Substitutions in a minibinder against a bacterial thioesterase domain-containing protein

The target was a bacterial thioesterase domain-containing protein, represented by this sequence: MNLIESLNIEYVHIHEHKLEAKMTLTQFHDQTFGYLHGGATIAFGETIAGYASNQKINKDEMAVGQNITANHMKPKKIEGYIIAKGKLMHKGKTSHVWSIEMLDENKVLISYLTVTNAIIKNKHFSEER

The starting design was a 79-residue minibinder: GKLNADKKSEVIQEVYEELMALGQKKAANRLNQDLYGTRLETDEEMLKYMYRSLKRMGVSESDIQKVLDAARKKMKKLD

Structure prediction before any mutation:
Amino acid sequence: MNLIESLNIEYVHIHEHKLEAKMTLTQFHDQTFGYLHGGATIAFGETIAGYASNQKINKDEMAVGQNITANHMKPKKIEGYIIAKGKLMHKGKTSHVWSIEMLDENKVLISYLTVTNAIIKNKHFSEER
Amino acid sequence: GKLNADKKSEVIQEVYEELMALGQKKAANRLNQDLYGTRLETDEEMLKYMYRSLKRMGVSESDIQKVLDAARKKMKKLD
């Protein structure tokens, strides 16, 4: 089981300038003492922003994670789920910027992310290895 | 036909809703993520990918064909 499978993402819905996704919480997400690990939330945000950007670029391009800023404002117990609501703040030729609100079941903001994806050509991907 | 990003997203949503209506929640969630995580350029590529994925997940042949028919119908409407 890889990282993405372990995140337990239930769905992603991608629109022209926004996205929504759901991650159901399990013991995998436990930081310690039954609280959601902030890093799991970050991995969730990076994964879904990556999906969204890669739907919006040409076939000879790819979107790769370049920068993530995260603010975790409220602890969340590892029960139920979180909802990501993302907005495409910038769609440039060489970068996309997503803002993502992470909400609990009661629509309370628990984390806020900004994800920057770099848009590169496929042969540059080989050179980066 | 060709599968641009907007068309792909519309078909993904139709497929998700069809699988949910068939009671295939695990398959719906898993296929939804897999479709966005996979680069697919044509309707045929998407249909073949969905068939193989749903079969691997143990979805019945009858349910798979219902999902593929819904996808084909949506693809035709968007062309």
């Amino acid at each position: 089981m890889n990282l993405i499978e372990s995140l337990n993402i239930e769905y992603v819905h991608i629109h022209e300038h926004k996205l929504e996704a759901k991650m159901t919480l399990t013991q995998f997400h436990d930081q310690t003492f039954g609280y959601l690990h902030g890093g799991a939330t970050i991995a969730f945000g990076e994964t879904i922003a990556g999906y969204a950007s890669n739907q919006k670029i040409n076939k000879d391009e790819m979107a790769v994670g370049q920068n993530i800023t995260a603010n975790h404002m409220k602890p969340k117990k590892i029960e139920g789920y979180i909802i990501a609501k993302g907005k495409l703040m910038h769609k440039g030729k060489t970068s996309h910027v997503w803002s993502i609100e992470m909400l609990d079941e009661n629509k309370v903001l628990i984390s806020y992310l900004t994800v920057t994806n770099a848009i590169i050509k496929n042969k540059h991907f080989s050179e980066e290895r | 036909g060709k599968l641009n990003a907007d068309k792909k997203s519309e078909v993904i949503q139709e497929v998700y809703e069809e699988l949910m209506a068939l009671g295939q929640k695990k398959a719906a969630n898993r296929l939804n993520q897999d479709l966005y995580g996979t680069r697919l350029e044509t309707d045929e590529e998407m249909l073949k990918y969905m068939y193989r994925s749903l079969k691997r997940m143990g979805v019945s042949e009858s349910d798979i064909q219902k999902v593929l028919d819904a996808a084909r119908k949506k693809m035709k409407k968007l062309d």

Every structure here was predicted, and every verdict on binding came from scoring those predicted interfaces, not from measurement.

The first step made three substitutions in the binder, Ser9→Ile, Gln33→Trp and Tyr36→Trp, and computed binding went down. On helix 1, Ser9 had hydrogen-bonded to the backbone of target Ile14. On helix 2, Gln33 had rested against target Ile9 and Tyr51, and Tyr36 against target Val12, Ile14, Tyr51 and Gln55. The variant could not be placed reliably, perhaps because of the added bulk. The starting design remained the incumbent, the best so far and the basis for the next step.

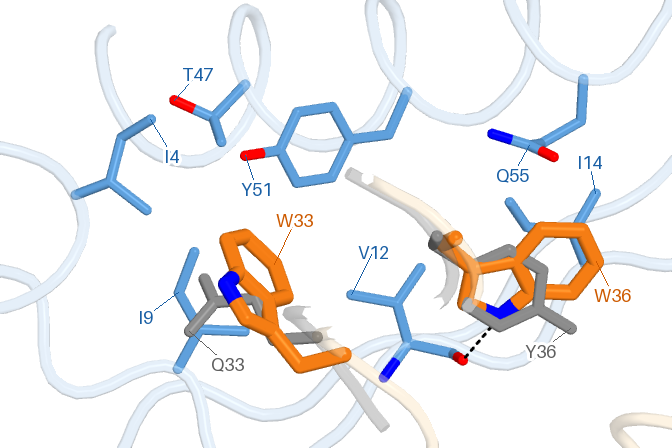
Tyr36→Trp and Gln33→Trp near target Ile9, Ile14 and Tyr51, with old side chains gray, new ones orange and target residues blue. Throughout, dashed lines are the polar contacts of just the one model drawn; the description keeps to bonds found in a majority of the models.

Step 2 combined Gln13→Asp, Tyr36→Phe and Arg39→Ile, which the calculation disfavored. Binder Gln13 had only grazed target His13 and His15, while Arg39, in the loop after helix 2, had hydrogen-bonded to the backbone of target Glu61. No dependable binding mode emerged, so the altered charges could not be separated from the loss of the tyrosine hydroxyl.

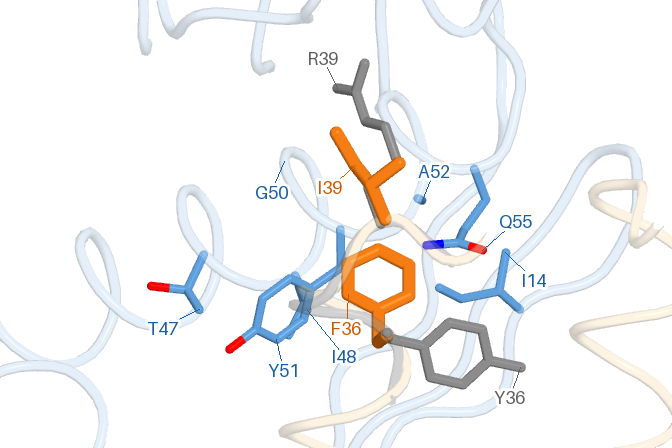
Tyr36→Phe and Arg39→Ile, overlaid on the earlier pose, with target Ile14, Tyr51 and Gln55.

With Lys25→Leu alone in step 3, predicted affinity was lower. Lys25, on binder helix 2, had formed a salt bridge with target Glu10. Leucine offers a carboxylate neither charge nor hydrogen bonds, and the binder's placement became uncertain, suggesting that this ion pair helped to position it.

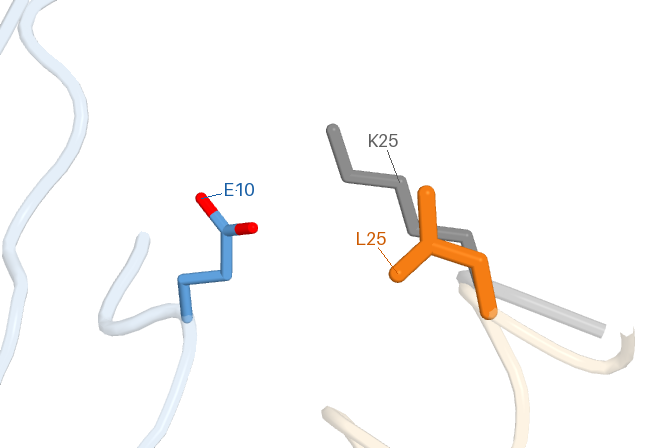
Lys25→Leu beside target Glu10.

Step 4, Arg39→Phe, left computed binding about the same. The binder's loop exchanged its hydrogen bond to the backbone of target Glu61 for packing against target Lys59, whose long aliphatic stem can accommodate a ring. One contact apparently made up for the other, and the incumbent kept its arginine.

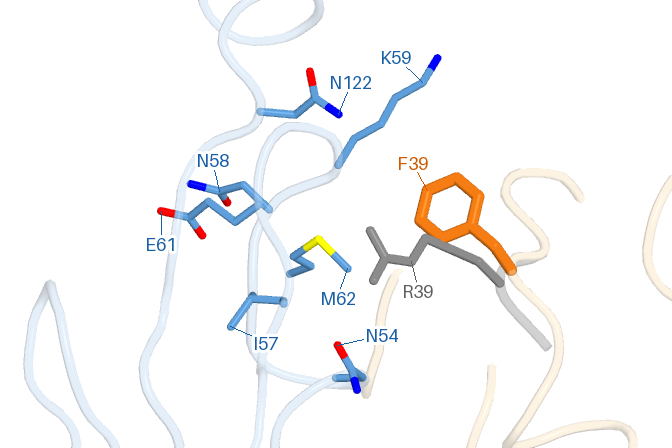
Arg39→Phe among target Asn54, Asn58, Lys59 and Glu61.

Ala5→Leu and Arg39→Trp, paired in step 5, underperformed in silico. Binder Ala5 had sat against target Gln55, and the variant had no well-defined position. Since phenylalanine had been tolerated at 39, losing arginine seemed an insufficient explanation; either the leucine or the larger indole may have been too bulky.

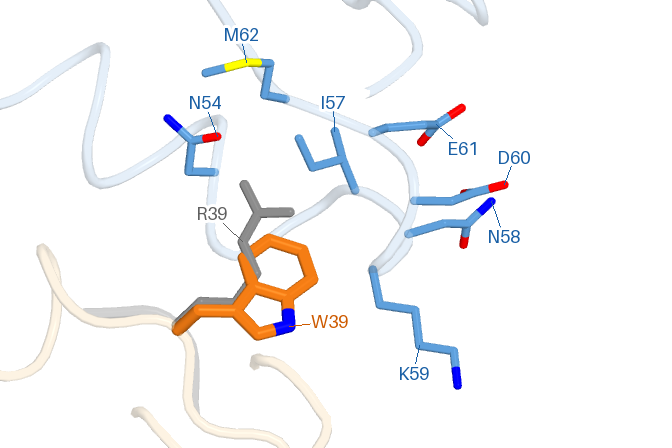
Arg39→Trp, overlaid on the earlier pose, near target Asn54, Lys59 and Glu61.

Step 6 introduced Gln13→Met, which was about level with the incumbent by the score. Methionine packed against target His13, which glutamine had merely brushed. That extra contact from a flexible side chain brought no clear benefit, and it was not carried forward.

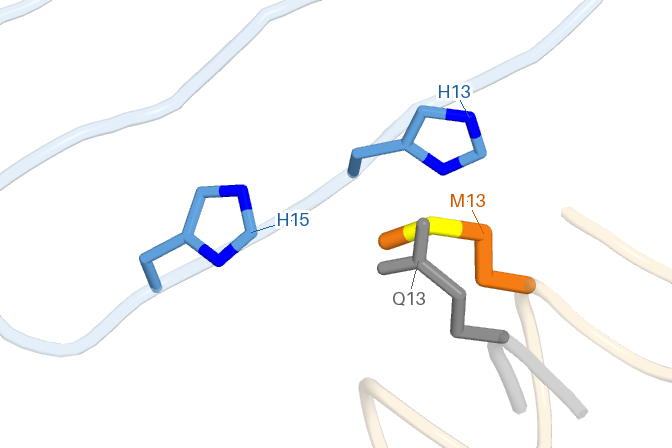
Gln13→Met beside target His13 and His15.

After Arg30→Thr in step 7, predicted affinity was essentially unchanged. Arg30, on binder helix 2, had hardly reached target Glu5, and threonine made no consistent contact. The position appeared peripheral, despite the opposite charges nearby, and arginine stayed.

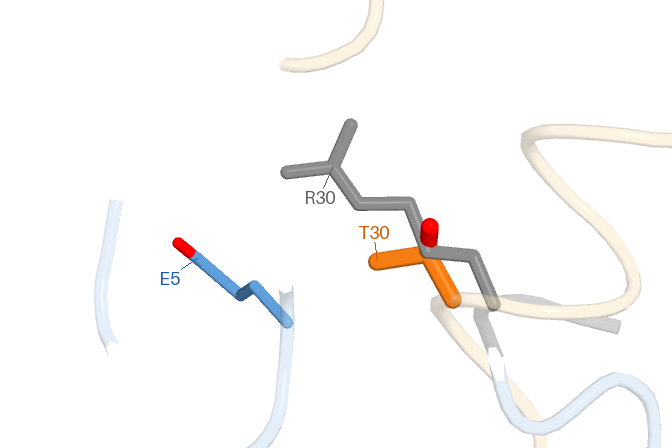
Arg30→Thr near target Glu5.

Step 8 tested Tyr36→Ile by itself, and the result was inferior by the score. The binder's tyrosine had spanned target Val12, Ile14, Tyr51 and Gln55; with isoleucine, the complex could not be modelled with confidence. Hydrophobicity alone seemed insufficient, plausibly because a short, branched side chain cannot cover the same surface as a ring.

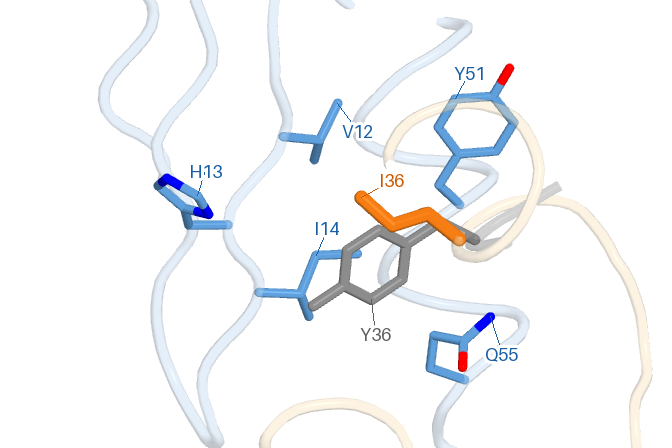
Tyr36→Ile, overlaid on the earlier pose, among target Val12, Ile14, Tyr51 and Gln55.

In step 9, Gln33→Pro and Tyr36→Asn sent computed binding down. Both replaced binder residues that had leaned on target Tyr51, and no reliable arrangement resulted. Proline lacks the backbone NH that a helix uses, while asparagine is small and polar, so either could have undermined this face of helix 2.

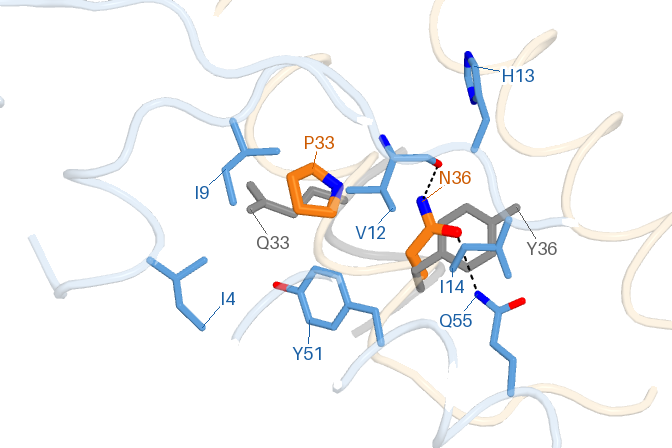
Tyr36→Asn and Gln33→Pro near target Ile9, Ile14 and Tyr51.

Step 10 paired Ser9→Gly with Gln13→Phe, and predicted affinity was much higher. Binder Phe13 lay against target Tyr11 and His13, both suitable partners for an aromatic ring. Gly9 gave up serine's hydrogen bond and only skimmed target His13 and Ile14. Elsewhere, binder Asp6 gained a hydrogen bond to the backbone of target Glu16, and binder Glu10 gained hydrogen bonds to target His13 and His15. Glycine may have let helix 1 settle closer while phenylalanine anchored it, although this step could not apportion the credit. The variant became the incumbent.

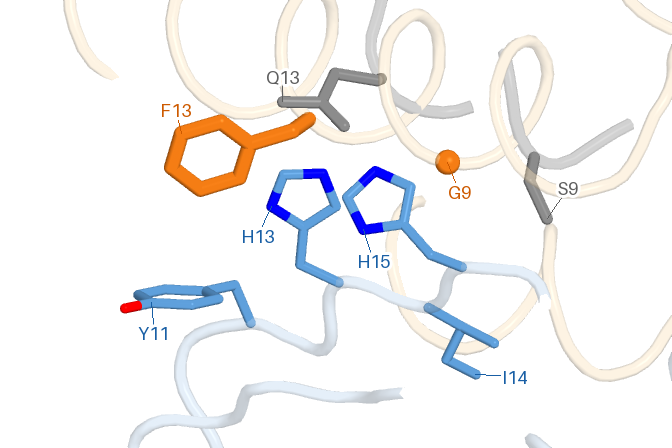
Gln13→Phe and Ser9→Gly alongside target Tyr11, His13, Ile14 and His15.

Phe13→Glu, in step 11, was disfavored by the calculation. The glutamate still touched target His13 and hydrogen-bonded to target His15, but no longer packed against target Tyr11. Binder Glu10 also lost its bond to target His13, and binder Tyr16 traded contact with target Glu10 for target His13. This single substitution suggested that the ring contributed more than a new polar contact could replace.

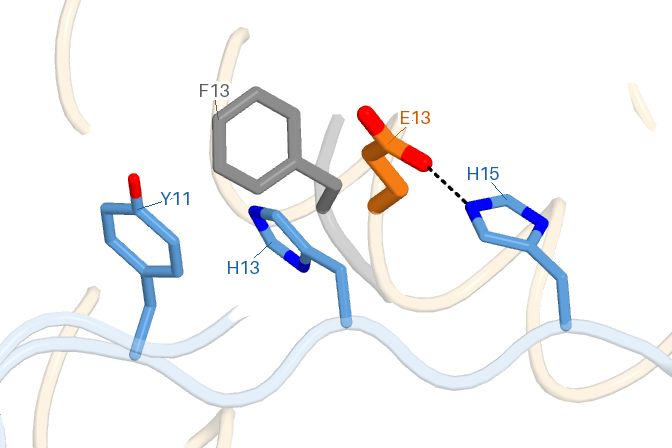
Phe13→Glu beside target Tyr11, His13 and His15.

Step 12 brought Gly9→Gln and Gln33→Tyr, and computed binding went down sharply. In the incumbent, Gln33 had packed against target Ile9 and Tyr51 and hydrogen-bonded to the latter. The variant found no convincing placement, possibly through crowding where glycine had been, around the new ring, or both.

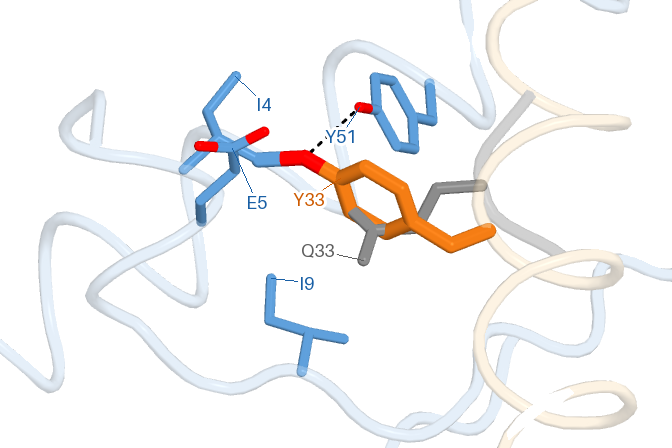
Gln33→Tyr near target Ile4, Ile9 and Tyr51.

Asn32→Met, the sole substitution of step 13, was far inferior by the score. Asn32, on binder helix 2, had rested on target Tyr11 while hydrogen-bonding to the backbone of target Val12. Methionine has no amide to pair with an exposed backbone, which may explain why the predicted complex became unreliable.

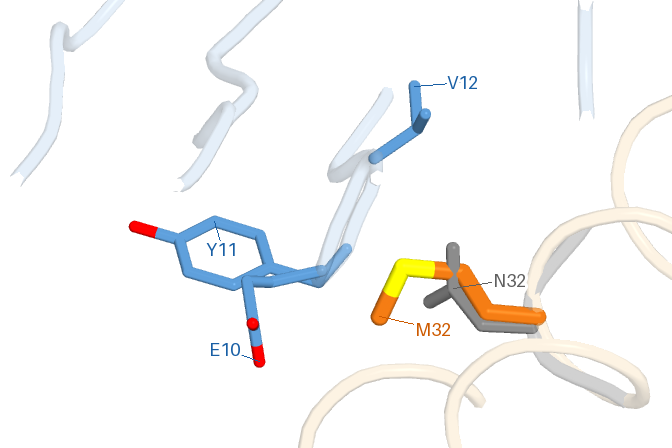
Asn32→Met, overlaid on the earlier pose, beside target Glu10, Tyr11 and Val12.

Step 14 joined Gly9→Ile to Asn32→Leu and underperformed badly in silico. Leucine resembles asparagine in size but cannot reproduce its side-chain hydrogen bonding, and isoleucine added bulk facing target His13 and Ile14. With no trustworthy pose to inspect, either remained a possible cause.

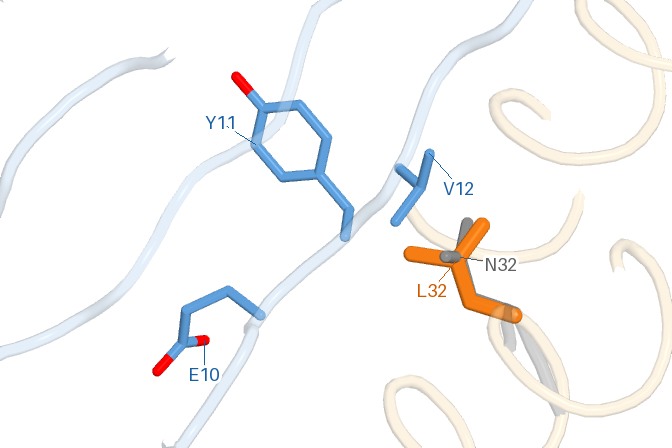
Asn32→Leu, overlaid on the earlier pose, beside target Glu10, Tyr11 and Val12.

With Gly9→Ser and Glu10→Tyr in step 15, predicted affinity was much lower. The binder lost the carboxylate that had hydrogen-bonded to target His13 and His15, and its position was left unresolved. Restoring the original serine may also have disturbed the seating of helix 1, so the decline could not be assigned to tyrosine alone.

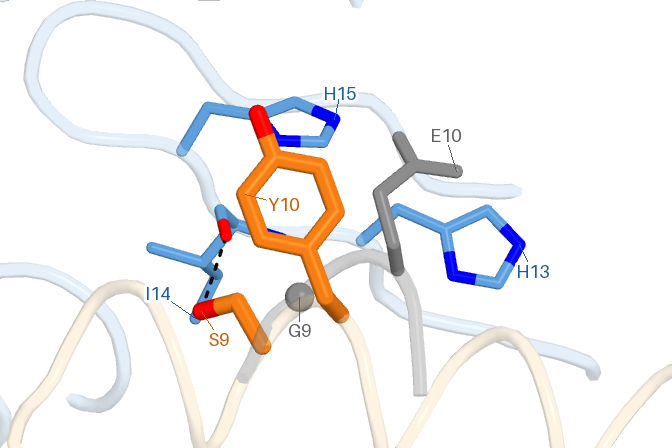
Gly9→Ser and Glu10→Tyr near target His13, Ile14 and His15.

Step 16, Asn32→Tyr, was strongly disfavored by the calculation. A ring might in principle have stacked on target Tyr11, but no credible complex was predicted. Together with the methionine and leucine variants, this pointed to a need for a compact polar group beside the backbone of target Val12.

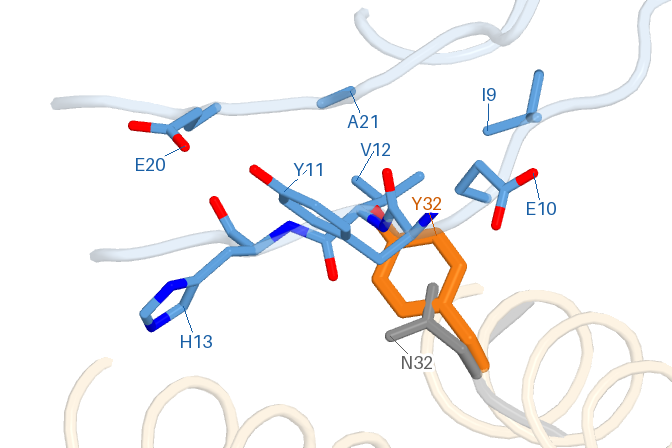
Asn32→Tyr, overlaid on the earlier pose, near target Tyr11, Val12 and His13.

In step 17, Gln33→Leu outperformed the incumbent in silico. Leucine kept the packing against target Ile9 while giving up both the packing and the hydrogen bond with target Tyr51. A shorter list of contacts did not explain the gain, but leucine plausibly matched the nonpolar isoleucine better and cost less to remove from water than an amide. Leu33 was carried forward.

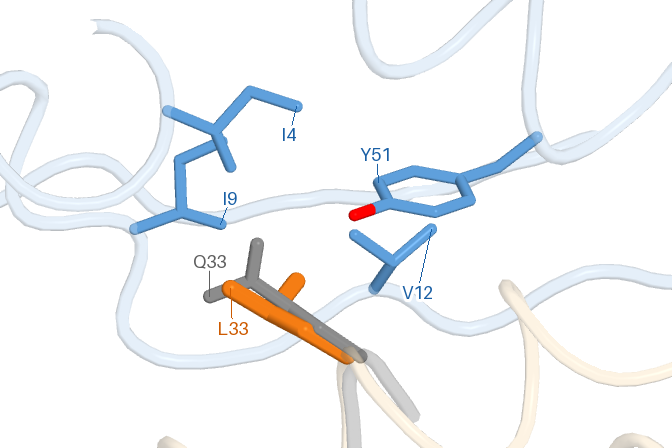
Gln33→Leu among target Ile4, Ile9, Val12 and Tyr51.

Step 18 combined Asp6→Leu, Phe13→Val and Tyr36→Glu, and computed binding went far down. Binder Leu6 touched target Glu16 but lacked aspartate's bond to that backbone and its contact with target His15. Val13 retained target His13 but not Tyr11. Glu36 still met target Ile14 and Tyr51 and kept its own backbone's bond to target Gln55, yet lost packing with target Val12 and Gln55 and tyrosine's hydrogen bond to the Ile14 backbone. Binder Ala5 also parted from target Glu16, and binder Glu10 lost its bond to target His15. New contacts from binder Tyr16 and Asn32 to target His13 apparently could not offset losses along both helices.

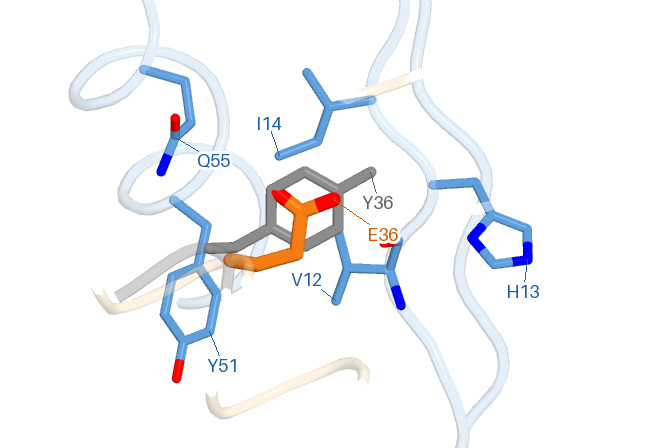
Tyr36→Glu among target Val12, Ile14, Tyr51 and Gln55.

Gly37→Ala, Glu41→Asp and Asp43→Ala, made together in step 19, were superior by the score and were retained. Binder Ala37, like glycine, only grazed target Tyr51. In the loop, Asp41 preserved the salt bridge to target Lys59 without glutamate's packing, and position 43 on helix 3 still had no regular partner. Binder Asn29 gained a hydrogen bond to target Glu10, while Arg39 shifted its packing from target Lys59 to Asn54. The alanines may have steadied their helices, or the shorter acid repositioned the loop, but none was tested alone.

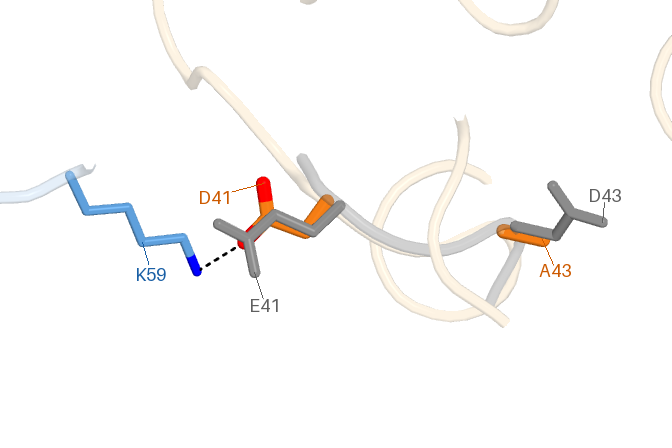
Glu41→Asp and Asp43→Ala with target Lys59.

That variant was the best overall, with predicted affinity far higher than at the start. It carried Ser9→Gly, Gln13→Phe, Gln33→Leu, Gly37→Ala, Glu41→Asp and Asp43→Ala, and its interface was modelled with confidence.

The final sequence was: GKLNADKKGEVIFEVYEELMALGQKKAANRLNLDLYATRLDTAEEMLKYMYRSLKRMGVSESDIQKVLDAARKKMKKLD

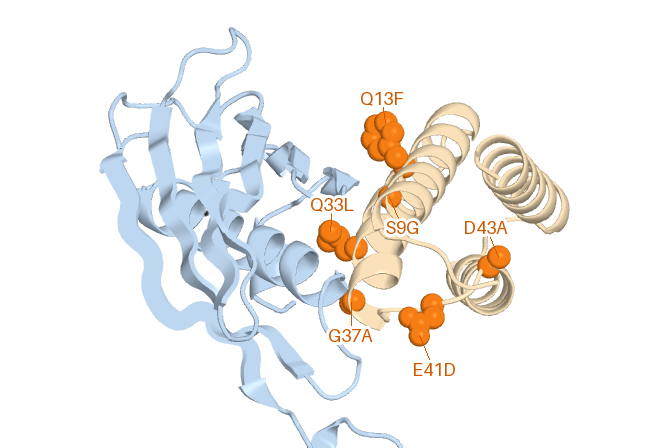
The whole final complex, with the target pale blue, the binder pale orange and side chains that differ from the start as orange spheres.

Against this target, the predictions favored aromatic packing combined with well-placed polar groups. On binder helix 1, that meant Phe13 against target Tyr11 and His13, with Tyr16 alongside. They also favored a design with glycine at 9 and with Asp6 and Glu10 hydrogen-bonding to the target's Glu16 backbone and histidines, respectively, although those positions were never varied singly.

On binder helix 2, the calculation preferred a positive Lys25 opposite target Glu10, the small amide of Asn32 at the backbone of target Val12, a medium-sized nonpolar Leu33 against target Ile9, and Tyr36 across target Val12, Ile14, Tyr51 and Gln55. The periphery was more permissive: binder position 30 accepted threonine, 39 accepted phenylalanine, and either acid at 41 reached target Lys59.

The predictions argued most directly against removing the charge at binder position 25, replacing the amide at 32 with a larger, less polar group, or exchanging the rings at 13 and 36 for an acid and a branched aliphatic side chain, respectively. Larger residues at 9, and aromatics or proline at 33, also looked best avoided, though that evidence came only from combined substitutions.